# A nanobody against a SAM domain, mutation by mutation

The starting design is a nanobody (VHH) that sits against a mostly helical surface of a SAM domain-containing protein from Rhabditomorpha.

Target sequence: MTSAQEVFHTTVSHRPICFWTASDVDDWLRRRRPKLALKYSLYFLRHNVTGRVLVDITDGDLEEIGISSYDERQDLLLEIRKEKLYSDLDELSKLKSQNLRE

Starting design: EVQLVESGGGVVQPGGSLRLSCAASGFTSNFYYMYWYRQAAGIERELIAYIDNNGRASYVDSVKGRFTISRDNSENTMYLQMNSLRAEDTGLYYCARLDLEGPGGRLNDPPPVHWGQGTLVTVSS

The two are predicted to dock like this:
């Protein structure tokens, strides 16, 4: 049940996270955490949080952009880590199917 | 000089409708997000809806189905159509605009958010 949704979740994105624009990050957040996206869209966009920023973003960074709630920051970090994991697994799967050396 | 000017606020009975406008002038970017916020007395300003660079709107649950955000690019104006108004919709309504620009990684140098002065909506019997 959950694993199928998680796989579908990562395959909807056709690009590695590090290539996402700030608008792509906003779109992703709207799909994954719509209430947090509504609350913090302006904060993410005004700080130009692209995929490159997102993959390495820390709790301190989130606080600095204006997300003062510890619980919300931890929720966001968990969602980001989950997306990174599925993105990395998806990239490994593509390498296997591209007929590389075994 | 950039400017956002809200208009269309007023006093209306519960169940009534209002249409707010946010006229933008002086902006040069074609890549921007626009937002509607409201502020009730004694409460922090809260987002109620926004429209992204591609014209896709998002709404908080309390206004979904009653409010519609739209944009007229030819007049540089964003609208908020508010139907089925309730007493709890009373407040000062602000528009905000953020231009998308610059490279990533500017956590310590954010671009400014532009705000209007607000337009008052009062829903009372």
């Amino acid at each position: 049940m959950t694993s199928a949704q998680e796989v579908f979740h990562t395959t909807v994105s056709h690009r590695p996270i590090c290539f996402w624009t700030a608008s792509d990050v906003d779109d992703w957040l709207r799909r994954r955490r719509p209430k947090l996206a509504l609350k913090y869209s302006l904060y993410f966009l005004r700080h130009n949080v692209t995929g490159r920023v997102l993959v390495d973003i820390t709790d301190g960074d989130l606080e600095e952009i204006g997300i003062s709630s510890y619980d919300e920051r931890q929720d966001l970090l968990l969602e980001i880590r989950k997306e990174k994991l599925y993105s990395d697994l998806d990239e490994l799967s593509k390498l296997k199917s591209q007929n590389l050396r075994e | 000089e950039v400017q956002l000017v809200e208009s269309g606020g007023g006093v209306v009975q519960p169940g009534g409708s209002l249409r707010l406008s946010c006229a933008a002038s002086g902006f040069t970017s074609n890549f921007y997000y626009m937002y509607w916020y409201r502020q009730a007395a004694g409460i922090e300003r809260e987002l109620i809806a926004y429209i992204d660079n591609n014209g896709r709107a998002s709404y908080v649950d309390s206004v979904k189905g009653r409010f519609t955000i739209s944009r007229d690019n030819s007049e540089n104006t964003m609208y908020l159509q508010m139907n089925s108004l309730r007493a709890e919709d009373t407040g000062l309504y602000y528009c905000a605009r953020l231009d998308l620009e610059g490279p990533g990684g500017r956590l310590n140098d954010p671009p400014p958010v532009h705000w209007g002065q607000g337009t008052l909506v009062t829903v009372s019997s």

All structures and binding effects here are predictions, not measurements, and may be mistaken. Numbering is sequential along each chain and follows no antibody scheme.

CDR1 and CDR2 face a charged patch. Binder Y33 and Y50 hydrogen-bond to target D26, while binder D52 and R56 form salt bridges with target R30 and D27, respectively. Nearby, target L38, L42 and L45 offer a hydrophobic surface, covered by binder residues that include Y35, L47, V60, L98 and V113. The long CDR3 also runs along target R46, H47 and N48.

Each step is compared with the baseline, the best design so far.

## 1. Y33W

Y33W, in CDR1, is predicted to destabilize the complex. The tyrosine hydrogen-bonds to target D26 and rests against target L45. Tryptophan is bulkier and lacks the hydroxyl, so it may fit poorly, but the variant has no reliable placement to confirm this. The baseline stays.

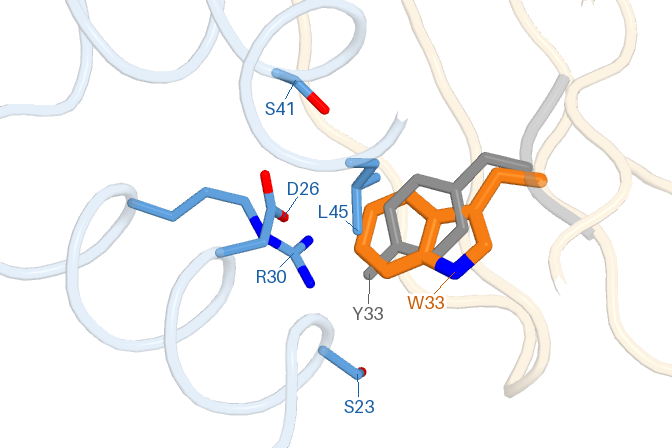
Y33W near target S23, D26, R30, S41 and L45, with the old side chain gray, the new one orange and target residues blue. In every panel, a dashed line is a polar contact in that particular model; the description keeps to bonds found in a majority of the models.

## 2. D52E

With D52E, in CDR2, computed binding goes down sharply. The aspartate forms a salt bridge with target R30, whereas the glutamate variant cannot be positioned with confidence. Since the charge is unchanged, the extra methylene group probably upsets the geometry. Aspartate is retained.

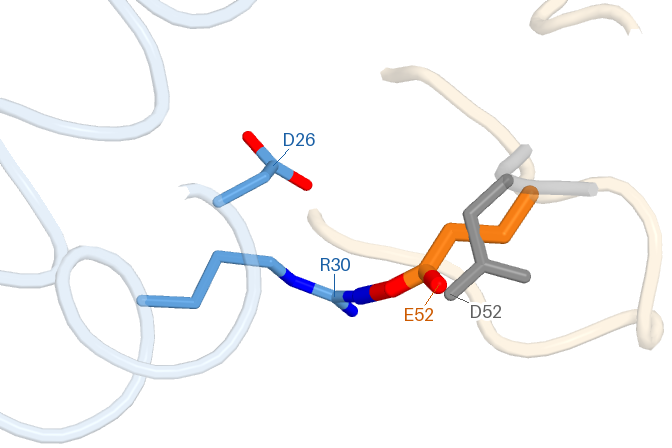
D52E beside target D26 and R30.

## 3. Y33H

The CDR1 mutation Y33H scores far below the baseline and is dropped. No dependable pose emerges. Histidine is smaller and more polar than tyrosine, and may neither reach target D26 nor cover target L45 as well.

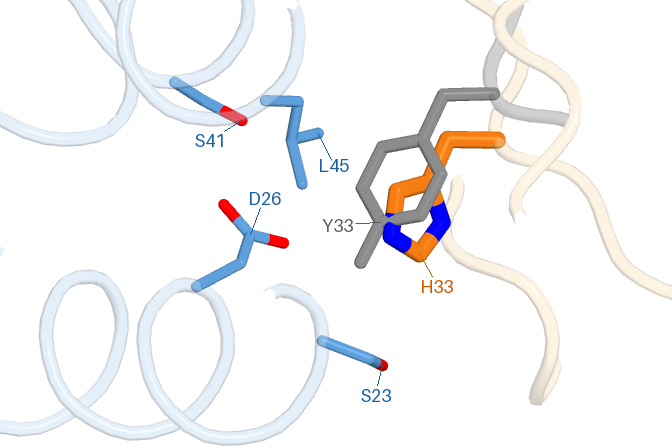
Y33H with target S23, D26, S41 and L45.

## 4. P110L

P110L, in CDR3, leaves computed binding about the same. Leucine lies against target R46 and H47 just as proline does, suggesting that this contact does not depend on the proline ring. With no clear gain, proline stays.

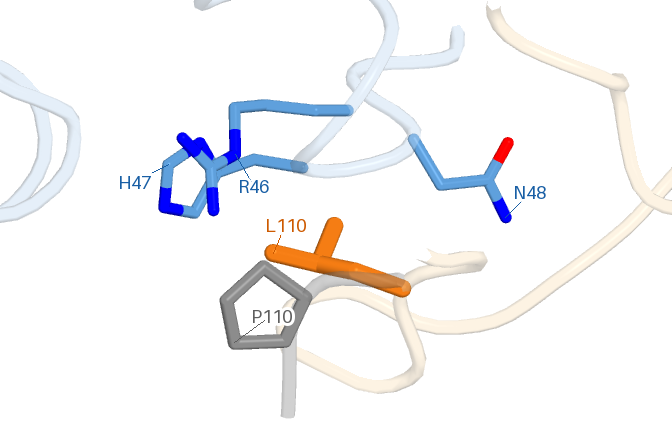
P110L alongside target R46, H47 and N48.

## 5. R106A

R106A, in CDR3, is predicted to stabilize the complex and enters the baseline. Local contacts explain little: arginine only grazes target H47, and alanine only grazes target N48. Elsewhere, binder N53 gains a hydrogen bond to target S23, and binder D61 a salt bridge with target K35. The benefit may come from a shift in how the whole nanobody sits.

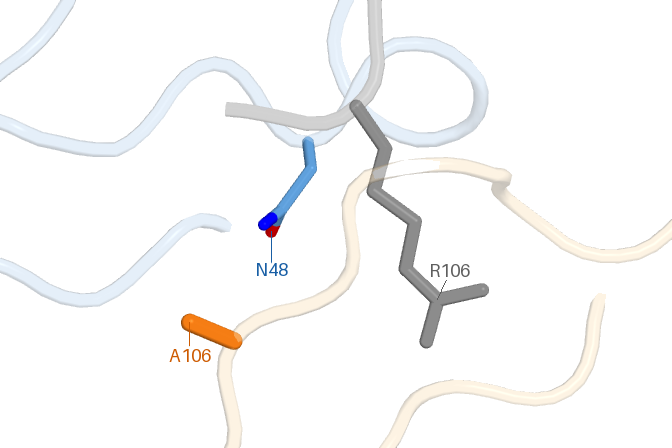
R106A near target N48, with the old binder laid onto the new pose.

## 6. P111S

Computed binding goes up with P111S, in CDR3, and the mutation is carried forward. In the baseline, proline makes only slight contact with target R46. Serine settles against that residue and adds hydrogen bonding, including a link between the two backbones. Proline has no amide hydrogen and restricts the main chain, so replacing it plausibly frees the loop to pair with the target. Binder L107 also gains contact with target V53.

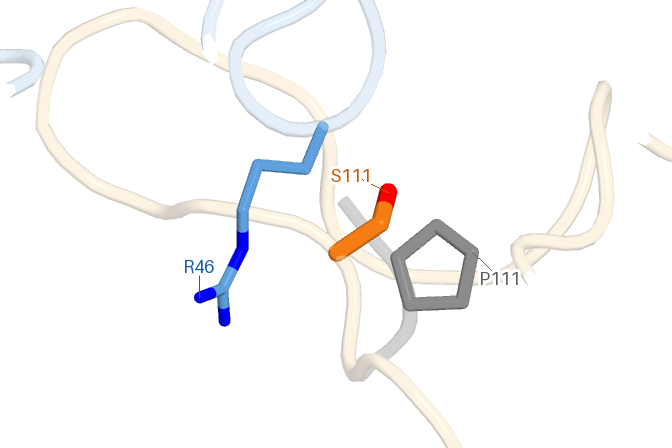
P111S next to target R46.

## 7. Y33R

Y33R, in CDR1, is expected to hurt binding and is not kept. Arginine trades the tyrosine's hydrogen bond to target D26 for a salt bridge, hydrogen-bonds to target S41 and still touches target L45. However, it brings positive charge close to target R30, and binder Y50 loses its hold on D26. Those costs appear to outweigh the new ion pair.

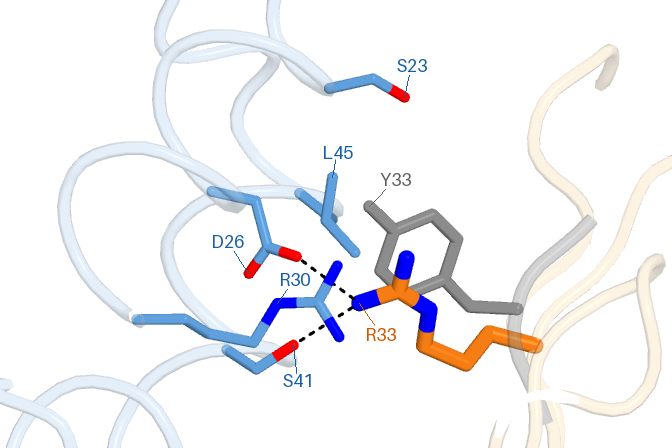
Y33R among target S23, D26, R30, S41 and L45.

## 8. Y35I, Y50L and N53E

Together, Y35I in CDR1 and Y50L and N53E in CDR2 score far below the baseline, which stands. Binder Y35 and Y50 hydrogen-bond to target S41 and D26 and cover target L42 and L38, while binder N53 only brushes target S23 in this baseline. The variant has no trustworthy pose. Losing both tyrosines is a likely cause, although the added negative charge could also contribute.

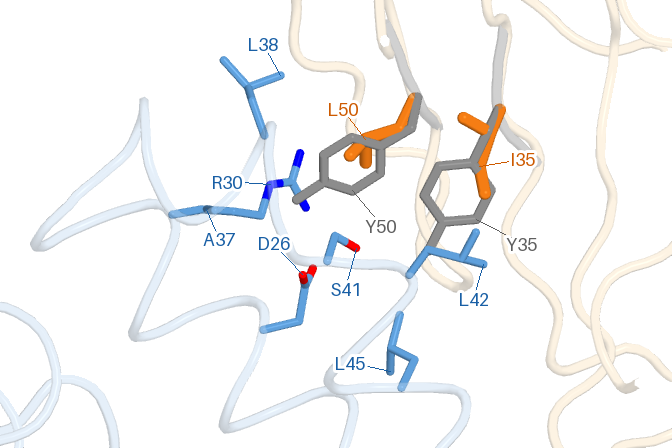
Y50L and Y35I laid onto the earlier design's pose, near target D26, R30, L38, S41 and L42.

## 9. Y33F, G105T and A106R

Together, Y33F in CDR1 and G105T and A106R in CDR3 score above the baseline, and all are carried forward. Phenylalanine gives up the hydrogen bond to target D26, but still lies against D26 and L45 and now meets target S23. Threonine loses the glycine's backbone hydrogen bond to target N48 and makes little contact, while binder G102 picks up such a bond.

The restored R106 pairs its backbone with that of target H47 and leans on H47 and N48, which alanine hardly reached. Binder Y35 and L100 also gain contact with target S41 and L45, respectively. No single mutation can take the credit, but comparison with step 5 suggests that the value of R106 depends on the surrounding loop.

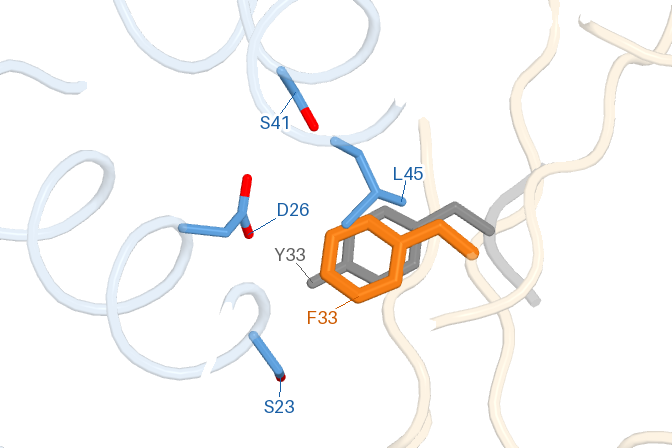
Y33F with target S23, D26, S41 and L45.

## 10. F33Y, N53T and L107D

F33Y, N53T and L107D, one in each CDR, are predicted to destabilize the complex greatly, and none is kept. Tyrosine hydrogen-bonds to target S23 and D26, but threonine loses the asparagine's bond to S23. Binder L107 lies against target V53 and D61, whereas aspartate finds no lasting contact. A carboxylate should suit those hydrophobic and acidic neighbours poorly, though its effect is not isolated. Binder Y35 and Y37 also lose packing against target S41 and L42.

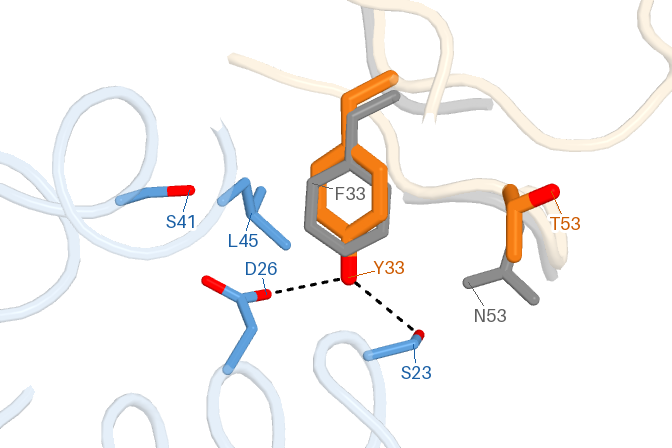
F33Y and N53T with target S23, D26, S41 and L45.

## 11. L98Y

L98Y, in CDR3, sends computed binding steeply down, so leucine stays. It nestles among target L42, L45 and R46, and the tyrosine variant cannot be placed reliably. A larger, rigid ring probably does not fit this space.

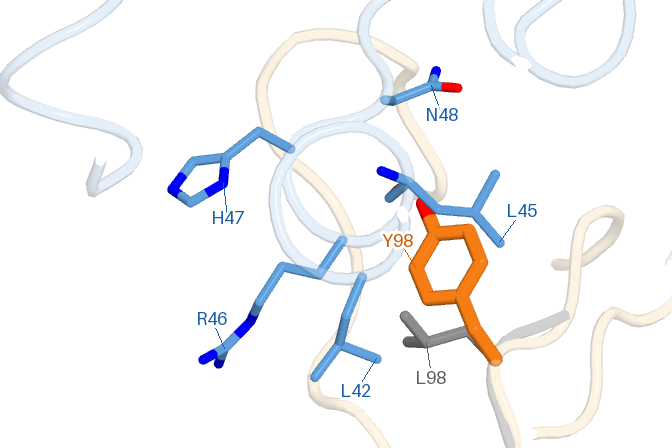
L98Y laid onto the earlier design's pose, near target L42, L45 and R46.

## 12. Y35T

Y35T, in CDR1, is expected to hurt binding badly and is discarded. Tyrosine hydrogen-bonds to target S41 and covers target L42; with threonine, the pose becomes uncertain. Threonine also has a hydroxyl, but is probably too short to do either job. The same could apply to the isoleucine in step 8.

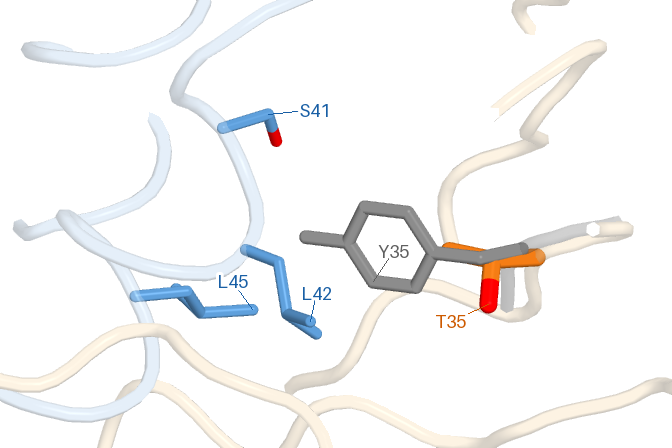
Y35T laid onto the earlier design's pose, beside target S41, L42 and L45.

## 13. S58Y

S58Y, in CDR2, scores below the baseline and is set aside. Tyrosine keeps a hydrogen bond to target R30 and presses against it, but gives up the serine's contact with target L38. Binder Y50 also loses packing against target D26 and R30, as does binder F33 against target S23. The added bulk seems to disturb the surrounding interface.

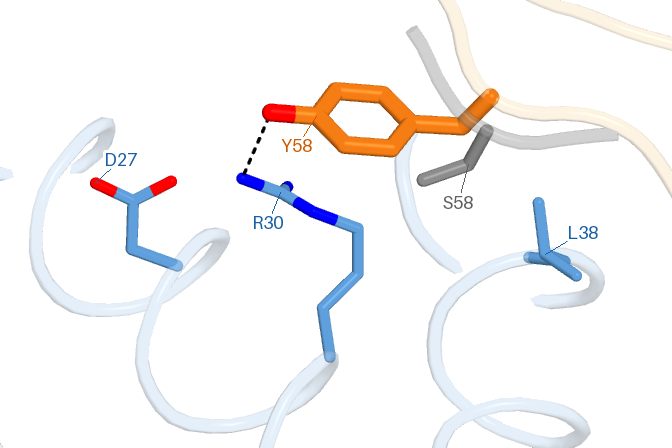
S58Y with target D27, R30 and L38.

## 14. G102F

G102F, in CDR3, is predicted to destabilize the complex, so glycine remains. The backbone hydrogen bond to target N48 survives, but the ring adds no contact. Meanwhile, binder R106 loses its backbone pairing with target H47 and its packing against H47 and N48. Glycine may permit a loop shape that phenylalanine disfavors.

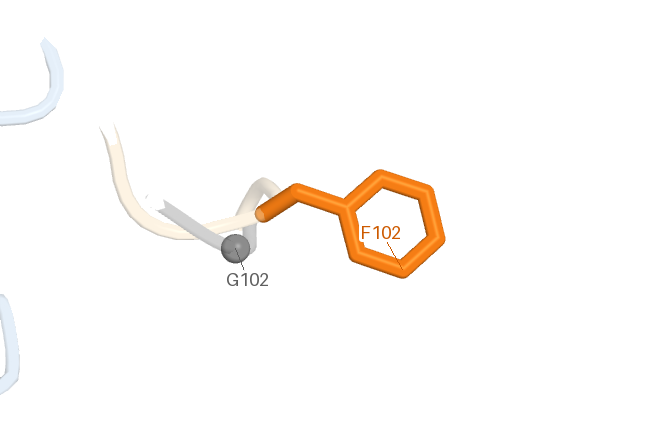
G102F, with no target residue close enough to be drawn.

## 15. L98W

L98W, in CDR3, scores far below the baseline and is dropped. No convincing arrangement replaces the leucine's fit against target L42, L45 and R46. Taken with L98Y, this suggests that the site has too little room for a large aromatic side chain.

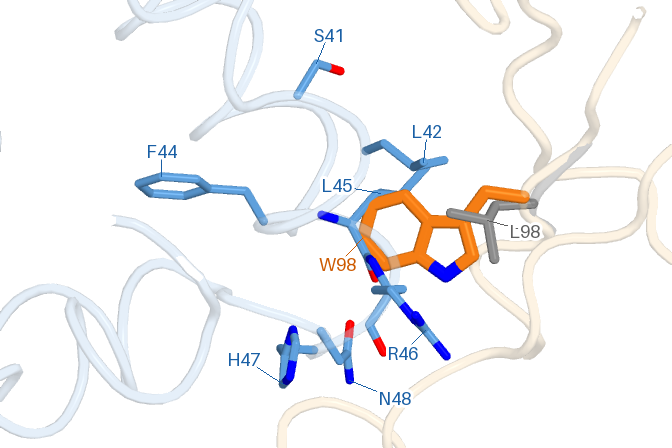
L98W laid onto the earlier design's pose, near target L42, F44, L45 and R46.

## 16. A57Y

Computed binding goes down markedly with A57Y, in CDR2, and alanine stays. It only skims target R30, so direct contacts do not explain the loss. The variant's pose is unresolved; tyrosine might disturb binder R56 and S58, which engage the charged patch on either side of it.

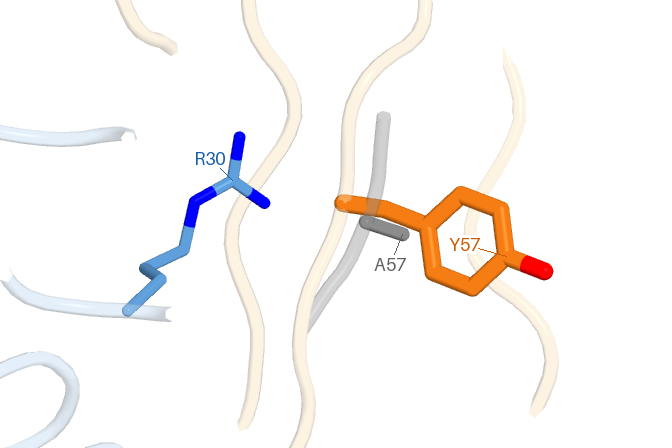
A57Y laid onto the earlier design's pose, beside target R30.

## 17. N108F, S111N and P112R

The CDR3 mutations N108F, S111N and P112R are expected to hurt binding severely, and the baseline holds. Phenylalanine makes fuller contact with target E64 than the asparagine it replaces. However, N111 loses the serine's hydrogen bonding and packing with target R46, and R112 loses the proline's faint contact there. Binder Y35 and Y37 also lose packing against target S41 and L42. Detachment from R46 is a plausible cause, but the mutations cannot be judged separately.

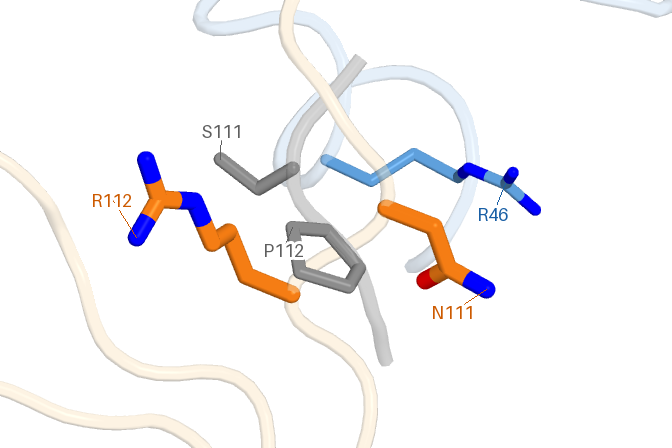
P112R and S111N near target R46.

## 18. V113T

V113T, in CDR3, is predicted to destabilize the complex strongly and is not adopted. Valine sits against target L42 and R46, while the threonine variant has no well-defined pose. The side chains are similar in shape, so the likely cost is placing a hydroxyl in a hydrophobic contact.

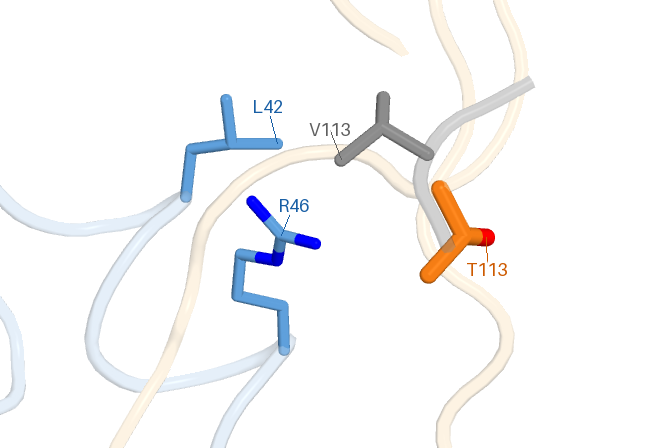
V113T laid onto the earlier design's pose, next to target L42 and R46.

## What the target wants from a binder

The best design is the one from step 9, which scores far above the start and has a confidently predicted interface. It carries Y33F, G105T and P111S, with position 106 back at arginine.

Final design: EVQLVESGGGVVQPGGSLRLSCAASGFTSNFYFMYWYRQAAGIERELIAYIDNNGRASYVDSVKGRFTISRDNSENTMYLQMNSLRAEDTGLYYCARLDLEGPGTRLNDPSPVHWGQGTLVTVSS

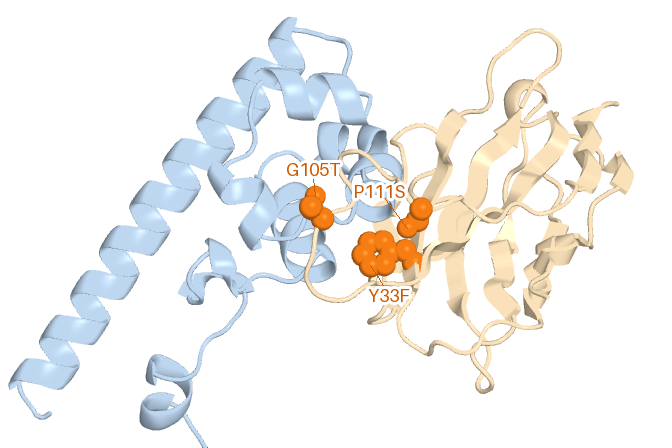
The whole final complex, with the target pale blue, the binder pale orange and the side chains that differ from the start as orange spheres.

Over target L38, L42 and L45, the predictions favor close-fitting hydrophobic side chains. Binder L98 and V113 do best as moderately sized aliphatic residues, and Y35 supplies both a ring and a hydroxyl that reaches target S41. Large aromatics at 98 and threonine at 35 or 113 are disfavored.

Around target D26, D27 and R30, they favor a short acidic side chain at binder position 52 and small residues at 57 and 58, with Y50 and R56 adding polar contacts. Position 33 suits phenylalanine or tyrosine, while tryptophan, histidine and arginine all score below tyrosine.

Along target R46, H47 and N48, they favor a CDR3 that hydrogen-bonds through its backbone, with serine at 111 and glycine at 102. Position 110 accepts proline or leucine, and the best design keeps a hydrophobic L107 against target V53. Throughout, the predictions argue against adding bulk or charge for a new contact when it costs the contacts already in place.